Client: The target is a carrier domain-containing protein from Streptomyces: MADQRITEISDLLEIPLYDRREALQELVTHELKSALLMEDDEYLAPDSVFFELGLTSLQLSEIKYTLDKALGCELEVAQLFNRPTVEQLVSYLSEHVIAEAFADPDADLRR

The starting antibody Fv, numbered sequentially along each chain, is: VH: QVQLVQSGAEVKKPGASVKVSCKASGYTFTDFSIHWVRQAPGQGLEWMGYIVPKSGIKKYNEKFRGKATMTSDTSASTAYMELSSLRSDDTAVYYCARSLYSSIAFHYWGQGTTVTVSS VL: DIVMTQSPSTLSASVGDRVTITCKASQDVIIFLAWYQQKPGKAPKLLISDATNLASGVPSRFSGSGSGTEFTLTISSLQPDDFATYFCQQYLLTPYTFGQGTKLEIK

A model of the two together, with the target as the first chain:
């Protein structure tokens, strides 16, 4: 069974709207596990604080770059420090950074 | 080899507009933001903002909101910055820049475009 | 906005000297600071990223140190090619502000 984790914003847009947040969370979780040298099958709780897991400022910089490239954005490092869990970061991304990917595509068609 | 090549120098009168181009080569244009930095004669550097070519997302330094308009053309691997309603204090060198892979620090710079605004 | 203040504004030195340039941030920028060299008529050249990381192709006589609010660029033995203006820049959050510059002149 192929694990088809998204790798960029265009992949996210091909997924049904109601599944997109979970797909984004899988991307973010994967990047954090990679930076922390965790195996794919290791569990990272969405409410685990990155810095309590040993994530350094340099590793956070690398995660920022990877997310920027994947999502087509330019995150401020300060915003990552203010949202130090997977759950908080995913909420910030989906609500503020790439909010258009979570907008109802049929809004104009309802008339 | 990463390269940012900017359009040539411009002399403009107050009230005019100017559009500076920044053509990128040697990398995948949509993988990195293009930042704009200005330097008035004999002065320091001011960050103006960026554009993300992949998405069209932009961020402006509030000082330049309404003055600068950043766009890009992914098919031409080119970023643009338009300055409107030019005044004499818009006279400066304007640079485009790109970050490193592993840091936001600007490793790659265009050669600069001198914009001179005079009566 | 985070204000970056460099000192000194101008520094006169001789070839072979050890020189230091200081950059102070108005708030904690952790390690997210770069140093640039600029010669007249040229674009800035990146010297140091993330406070201490020497950029590719930059001579080892250049080094960066510091974290938080105070950072130092050091040239261990000044060479003729090093006479230029130096800028620090923070990139913790936008606007990504630069210091006002330090002009390094030959004595």
């Amino acid at each position: 069974m192929a694990d088809q984790r998204i790798t960029e914003i265009s992949d996210l847009l091909e997924i049904p709207l109601y599944d997109r947040r979970e797909a984004l969370q899988e991307l973010v979780t994967h990047e954090l596990k990679s930076a922390l040298l965790m195996e794919d099958d290791e569990y990272l709780a969405p409410d685990s604080v990155f810095f309590e897991l040993g994530l350094t400022s340099l590793q956070l910089s690398e995660i920022k770059y990877t997310l920027d490239k994947a999502l087509g954005c330019e995150l401020e490092v300060a915003q990552l420090f203010n949202r130090p869990t997977v759950e908080q970061l995913v909420s910030y991304l989906s609500e503020h950074v790439i909010a258009e990917a979570f907008a109802d595509p049929d809004a104009d068609l309802r008339r | 080899q990463v390269q940012l090549v900017q359009s040539g120098a411009e002399v403009k009168k107050p009230g005019a507009s100017v559009k500076v181009s920044c053509k990128a080569s040697g990398y995948t244009f949509t993988d990195f933001s293009i930042h704009w930095v200005r330097q008035a004669p004999g002065q320091g550097l001011e960050w103006m903002g960026y554009i993300v070519p992949k998405s069209g997302i932009k961020k402006y330094n509030e000082k330049f909101r309404g003055k600068a308009t950043m766009t890009s053309d992914t098919s031409a691997s080119t970023a643009y910055m338009e300055l409107s309603s030019l005044r004499s204090d818009d006279t400066a060198v304007y640079y485009c820049a790109r970050s490193l892979y592993s840091s936001i620090a600007f490793h790659y710079w265009g050669q600069g475009t001198t914009v001179t605004v005079s009566s | 906005d985070i204000v970056m203040t460099q000192s000194p504004s101008t520094l006169s030195a001789s070839v072979g000297d050890r020189v230091t340039i200081t950059c102070k941030a108005s708030q904690d920028v952790i390690i997210f600071l770069a140093w640039y060299q600029q010669k007249p008529g040229k674009a800035p050249k990146l010297l140091i990223s993330d406070a201490t990381n020497l950029a590719s192709g930059v001579p080892s006589r250049f080094s960066g140190s510091g974290s938080g609010t105070e950072f130092t660029l050091t040239i261990s033995s000044l060479q003729p090619d090093d006479f230029a203006t130096y800028f620090c820049q923070q990139y913790l959050l936008t606007p990504y502000t630069f210091g006002q510059g330090t002009k390094l002149e030959i004595k």

Consultant: Every structure and binding outcome here comes from prediction, with nothing measured.

Client: What does VH Y101R do?

Consultant: It is predicted to improve binding greatly and becomes the incumbent. In CDR-H3, the tyrosine rests against target Y65. Arginine keeps that contact and adds a salt bridge to target E62 on the same helix. Its long stem and charged tip probably let it serve both neighbours.

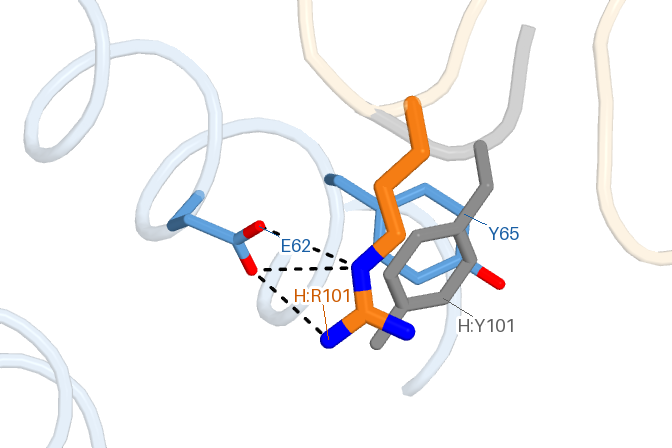
VH Y101R is shown with the old side chain gray, the new one orange, and target E62 and Y65 blue. In every panel, a dashed line is a polar contact in that particular model; the text follows the consensus of the predictions, so the two can differ.

Client: On that background, what about VH F32L + VH S55K?

Consultant: The pair is predicted to impair binding severely. In the incumbent, VH F32 lies against target Y65, while VH S55 touches target G72 and hydrogen-bonds to its backbone. The mutant has no reliable docked structure, and neither mutation can be blamed alone.

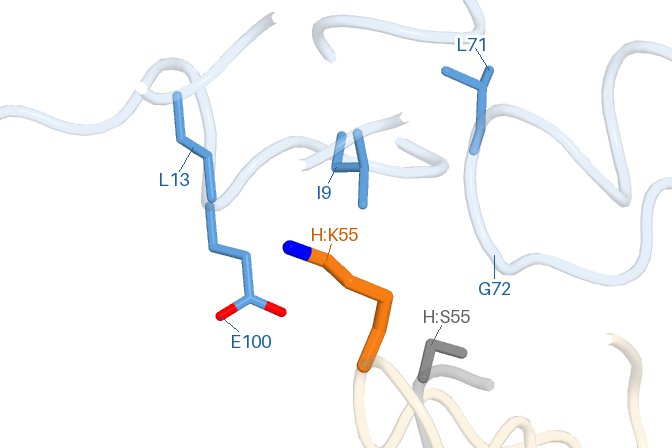
VH S55K is shown with target I9, L13, L71, G72 and E100.

Client: And VH S33D + VL I30F?

Consultant: Predicted binding is badly impaired. VH S33 normally hydrogen-bonds to target E74, and VL I30 contacts target F81. Aspartate could repel the glutamate, or phenylalanine could crowd its neighbour, but the mutant's placement is too uncertain to tell.

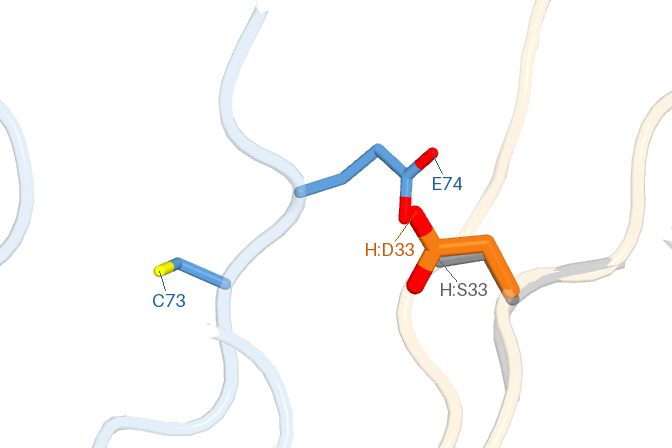
VH S33D is laid onto the earlier pose beside target C73 and E74.

Client: How does VH S55L fare alone?

Consultant: It is predicted to impair binding sharply, leaving no dependable pose. Leucine lacks the hydroxyl that serine offers the backbone of target G72. Both mutants with a larger residue here fare poorly, which suggests a need for a small polar side chain.

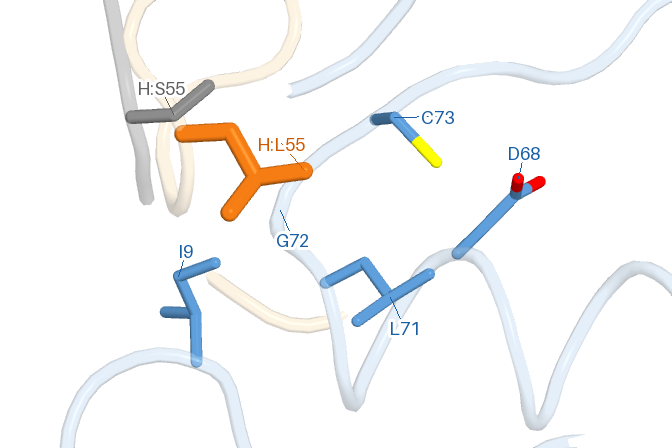
VH S55L is overlaid on the earlier pose near target L71, G72 and C73.

Client: What about VH I57N, in the same loop?

Consultant: This one is predicted to improve binding and is carried forward. The incumbent's isoleucine in CDR-H2 only grazes target G72 and V97, whereas asparagine hydrogen-bonds to the backbone of that glycine. An amide seems to suit this accessible backbone better than a loosely fitting hydrocarbon.

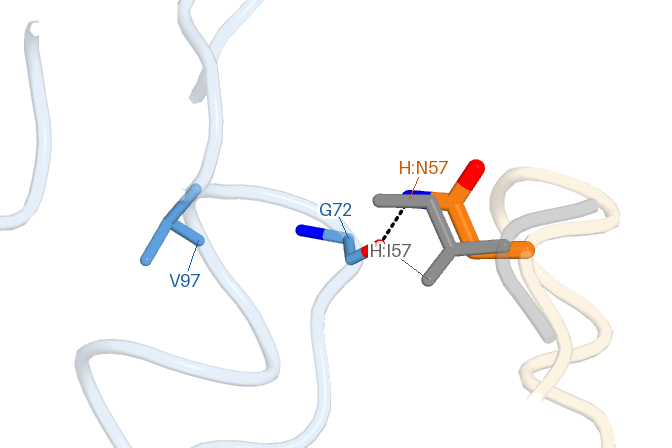
VH I57N is shown with target G72 and V97.

Client: What happens with VH V52R?

Consultant: Binding is predicted to be heavily impaired. Valine sits against target G72 and C73, and the arginine mutant cannot be placed with confidence. There may be too little room for a long, charged side chain.

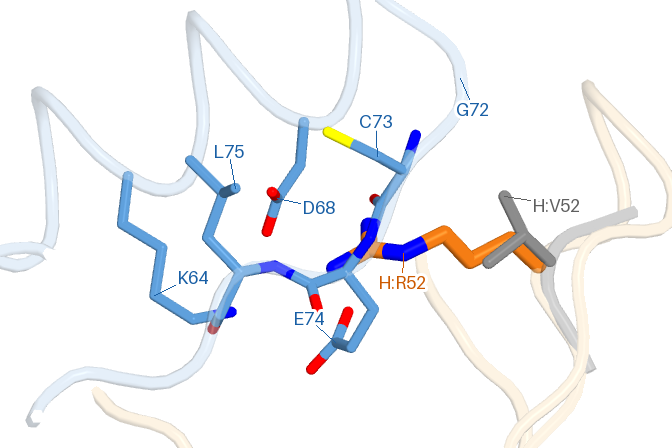
VH V52R is laid onto the earlier pose among target D68, G72, C73 and E74.

Client: And the smaller VH V52A?

Consultant: That too is predicted to impair binding greatly. Alanine still touches target G72 and C73. Elsewhere, VH H35 gains contact with target E74 and VH N57 bonds to the backbone of target V97, while VH R101 loses packing against target E62 and VL D50 loses a hydrogen bond to target S57. Valine's size may be what seats the interface.

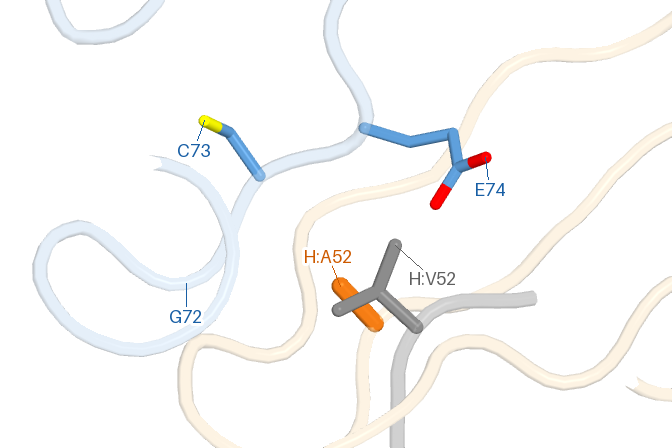
VH V52A is shown with target G72, C73 and E74.

Client: What does VL L92R do?

Consultant: The prediction is a large impairment of binding, with no trustworthy pose. This CDR-L3 leucine nestles against target V77 and A78, and its backbone hydrogen-bonds to theirs. A charge probably suits that nonpolar patch poorly and may disturb the backbone pairing.

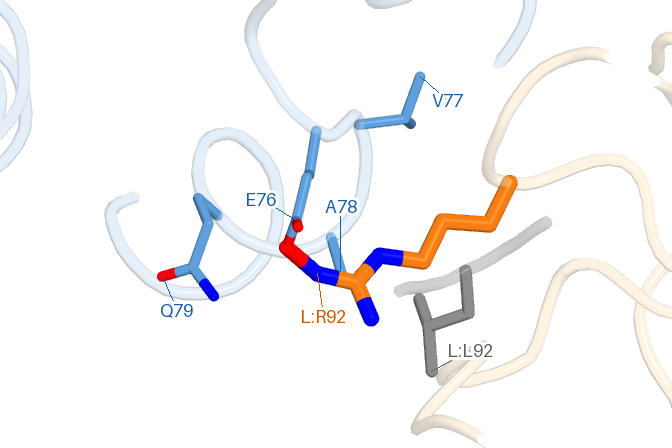
VL L92R is shown with target E76, V77, A78 and Q79.

Client: How about VH V52N + VH S102Y?

Consultant: Together they are predicted to impair binding severely. The incumbent has VH V52 against target G72 and C73, and a backbone hydrogen bond from VH S102 to target S61. The mutant's contacts are uncertain, so added polarity at the first site, bulk at the second, or both could be responsible.

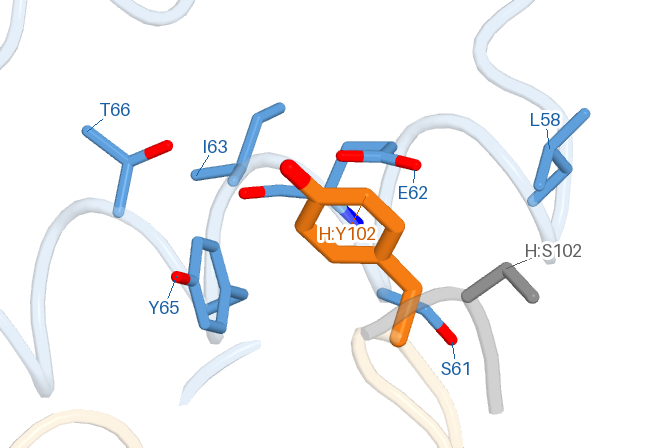
VH S102Y is overlaid on the earlier pose near target L58, S61, E62 and Y65.

Client: And VH S33L?

Consultant: Leucine is predicted to impair binding greatly, and no convincing complex emerges. Its side chain cannot replace serine's hydrogen bond to target E74. Taken with the earlier aspartate mutant, this suggests a preference for something small, polar and uncharged.

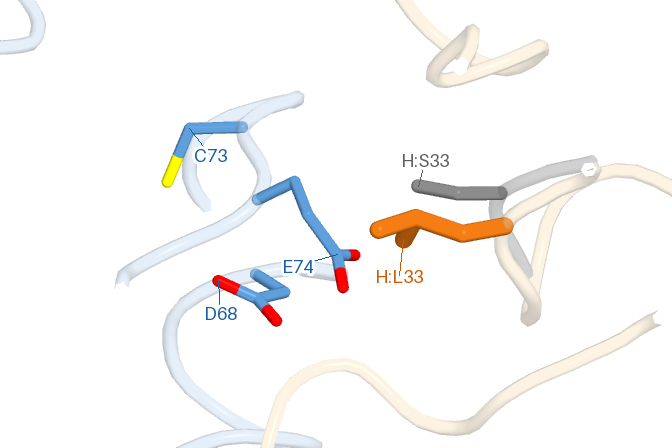
VH S33L is laid onto the earlier pose beside target D68, C73 and E74.

Client: What if VH R101Y restores the tyrosine?

Consultant: Reverting is predicted to impair binding sharply, so arginine stays. Tyrosine keeps the contact with target Y65 but gives up both packing and the salt bridge with target E62. That supports the charge pair as the reason arginine is favored.

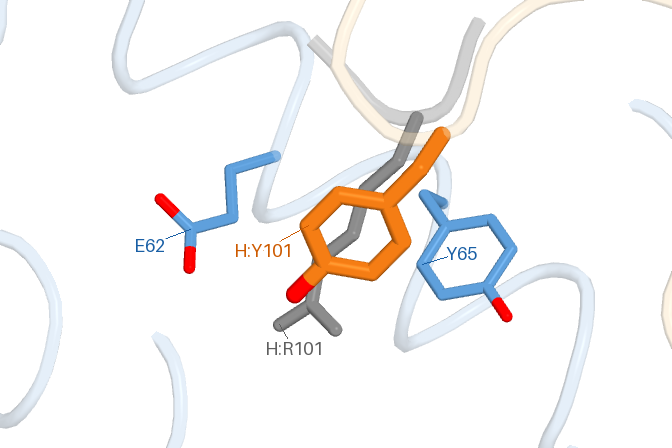
VH R101Y is shown with target E62 and Y65.

Client: What about VH I104S + VL L93T?

Consultant: This mutant is predicted to improve binding and becomes the incumbent. VH I104 presses against target K64 and V77, which serine only brushes. At VL 93, leucine's contact with target A78 gives way to threonine's hydrogen bond with target E76. VH S33 also gains packing against target E74, while VH R101 packs less against target E62 and VL D50 loses its bond to target S57. The new hydrogen bond may help, but neither mutation is isolated.

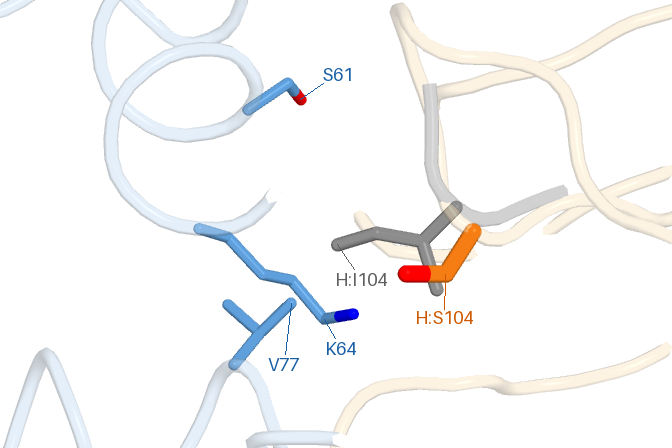
VH I104S is shown with target S61, K64 and V77.

Client: From there, what does VH K54R + VL T93S do?

Consultant: Predicted binding is essentially unchanged, and the incumbent stays. Arginine keeps lysine's hydrogen bond to the backbone of target K69, but loses the salt bridge to target E8 and shifts from target G72 onto the similarly charged K69. VL S93 loses the hydrogen bond to target E76. The contacts do not explain why these losses cost so little.

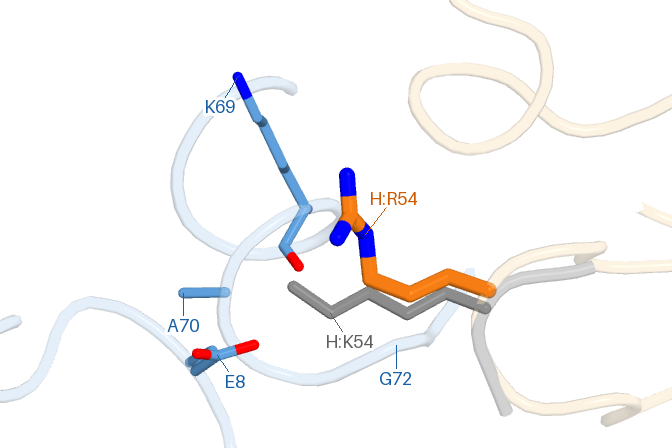
VH K54R is shown with target E8, K69, A70 and G72.

Client: And VL F32I + VL T94N?

Consultant: They leave predicted binding about level and are not kept. Isoleucine retains phenylalanine's contacts with target V77 and F81 but misses target L60. Asparagine keeps the packing and backbone bond to target E76, without threonine's side-chain bond. VH K59 loses its salt bridge to that glutamate, while VH R101 regains packing against target E62. The retained contacts may be the ones that matter more.

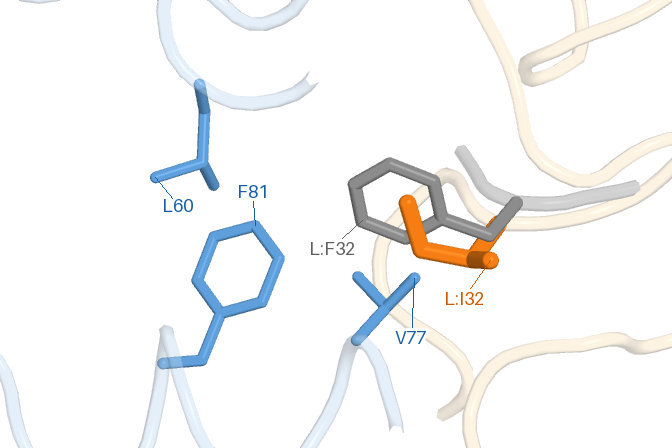
VL F32I is shown with target L60, V77 and F81.

Client: What does VL D50E change?

Consultant: It makes no appreciable difference to predicted binding, so aspartate remains. Either acid in CDR-L2 only skims target S57, and the extra length finds no new partner.

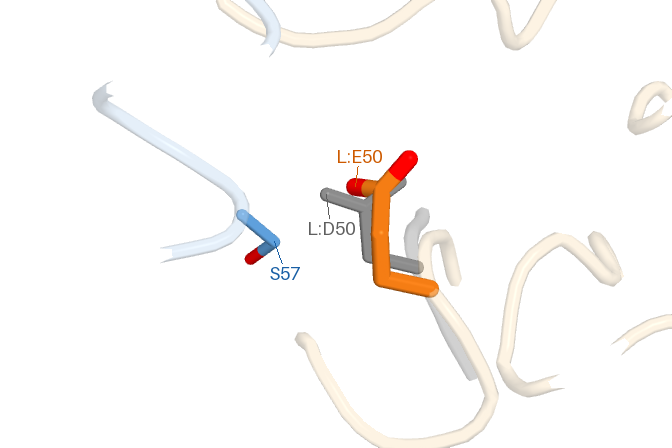
VL D50E is shown with target S57.

Client: How does VL T94R fare?

Consultant: Binding is predicted to hold steady, and threonine stays. Arginine keeps the packing and backbone bond to target E76, replaces the side-chain hydrogen bond with a salt bridge, and bonds to the backbone of target E74. However, VH K59 and VH Y50 lose those same two interactions, and VL L92 loses its backbone bond to target V77. Arginine seems mostly to take over partners that were already engaged.

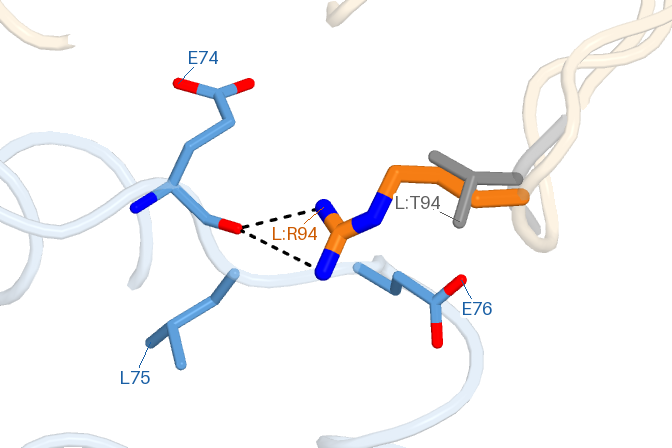
VL T94R is shown with target E74, L75 and E76.

Client: What about VH Y50K + VL I30M?

Consultant: The combination is predicted to impair binding greatly. Lysine keeps tyrosine's contacts with target E74 and adds a salt bridge, while methionine still touches target F81. VH H35 gains a hydrogen bond to target E74, and VL I31 meets target S57. Against that, VH S55 loses its packing and VH N57 its hydrogen bond at target G72. Loosening that grip may outweigh the gains, though either mutation could be the cause.

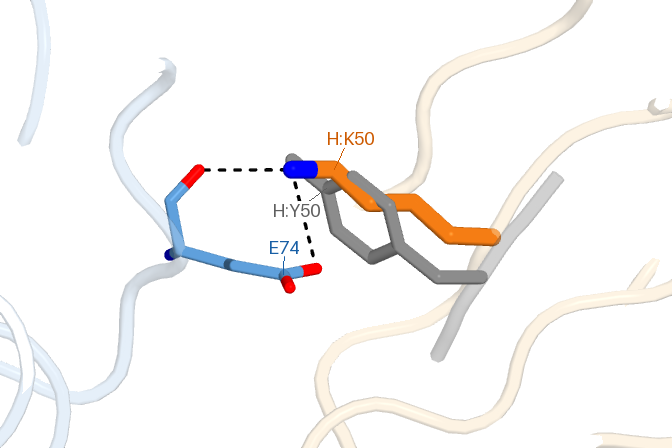
VH Y50K is shown with target E74.

Client: And VH S104R?

Consultant: It is predicted to impair binding. Serine hardly reaches target K64, but arginine lies against it, bringing two positive charges together. Repulsion plausibly outweighs the new backbone hydrogen bonds from VH R101 and VH S103 to target S61.

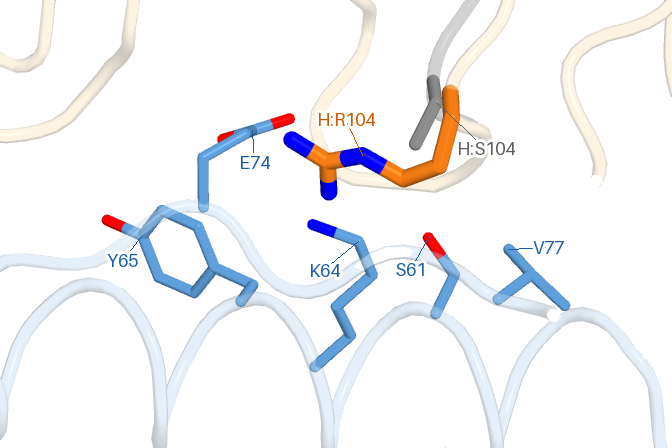
VH S104R is shown with target S61, K64, Y65, E74 and V77.

Client: Which design ranks best overall?

Consultant: The incumbent, carrying VH I57N + VH Y101R + VH I104S + VL L93T, is predicted to bind far better than the start, with a confidently modelled interface. Its sequence is: VH: QVQLVQSGAEVKKPGASVKVSCKASGYTFTDFSIHWVRQAPGQGLEWMGYIVPKSGNKKYNEKFRGKATMTSDTSASTAYMELSSLRSDDTAVYYCARSLRSSSAFHYWGQGTTVTVSS VL: DIVMTQSPSTLSASVGDRVTITCKASQDVIIFLAWYQQKPGKAPKLLISDATNLASGVPSRFSGSGSGTEFTLTISSLQPDDFATYFCQQYLTTPYTFGQGTKLEIK

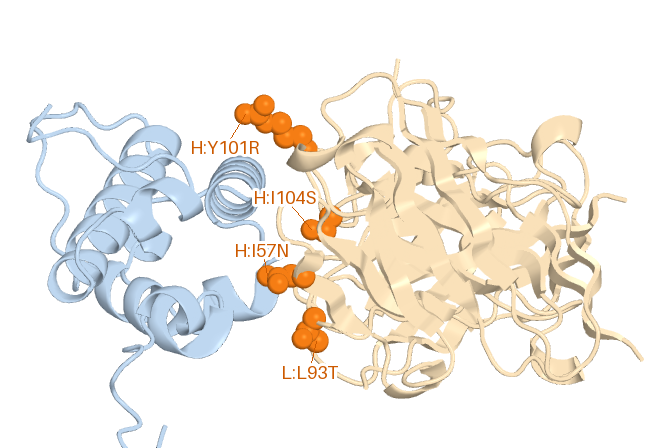
The final complex shows the target in pale blue, the binder in pale orange, and side chains that differ from the start as orange spheres.

Client: What does this target want from a binder?

Consultant: The predictions favor arginine at VH 101, pairing with target E62 while lying against target Y65. Along the target's G72 to E74 loop they favor a close fit: serines at VH 33 and 55, valine at VH 52 and asparagine at VH 57, with VH Y50 best retained. Target V77, A78 and F81 suit nonpolar partners, especially VL L92. Target E76 takes polar partners at VL 93 and 94, with some latitude in their identity.

They disfavor bulk at VH 33 and 55, either enlarging or shrinking VH 52, and positive charge at VL 92 or VH 104, where the best design has a small serine. An extra salt bridge is not expected to help when it displaces existing contacts.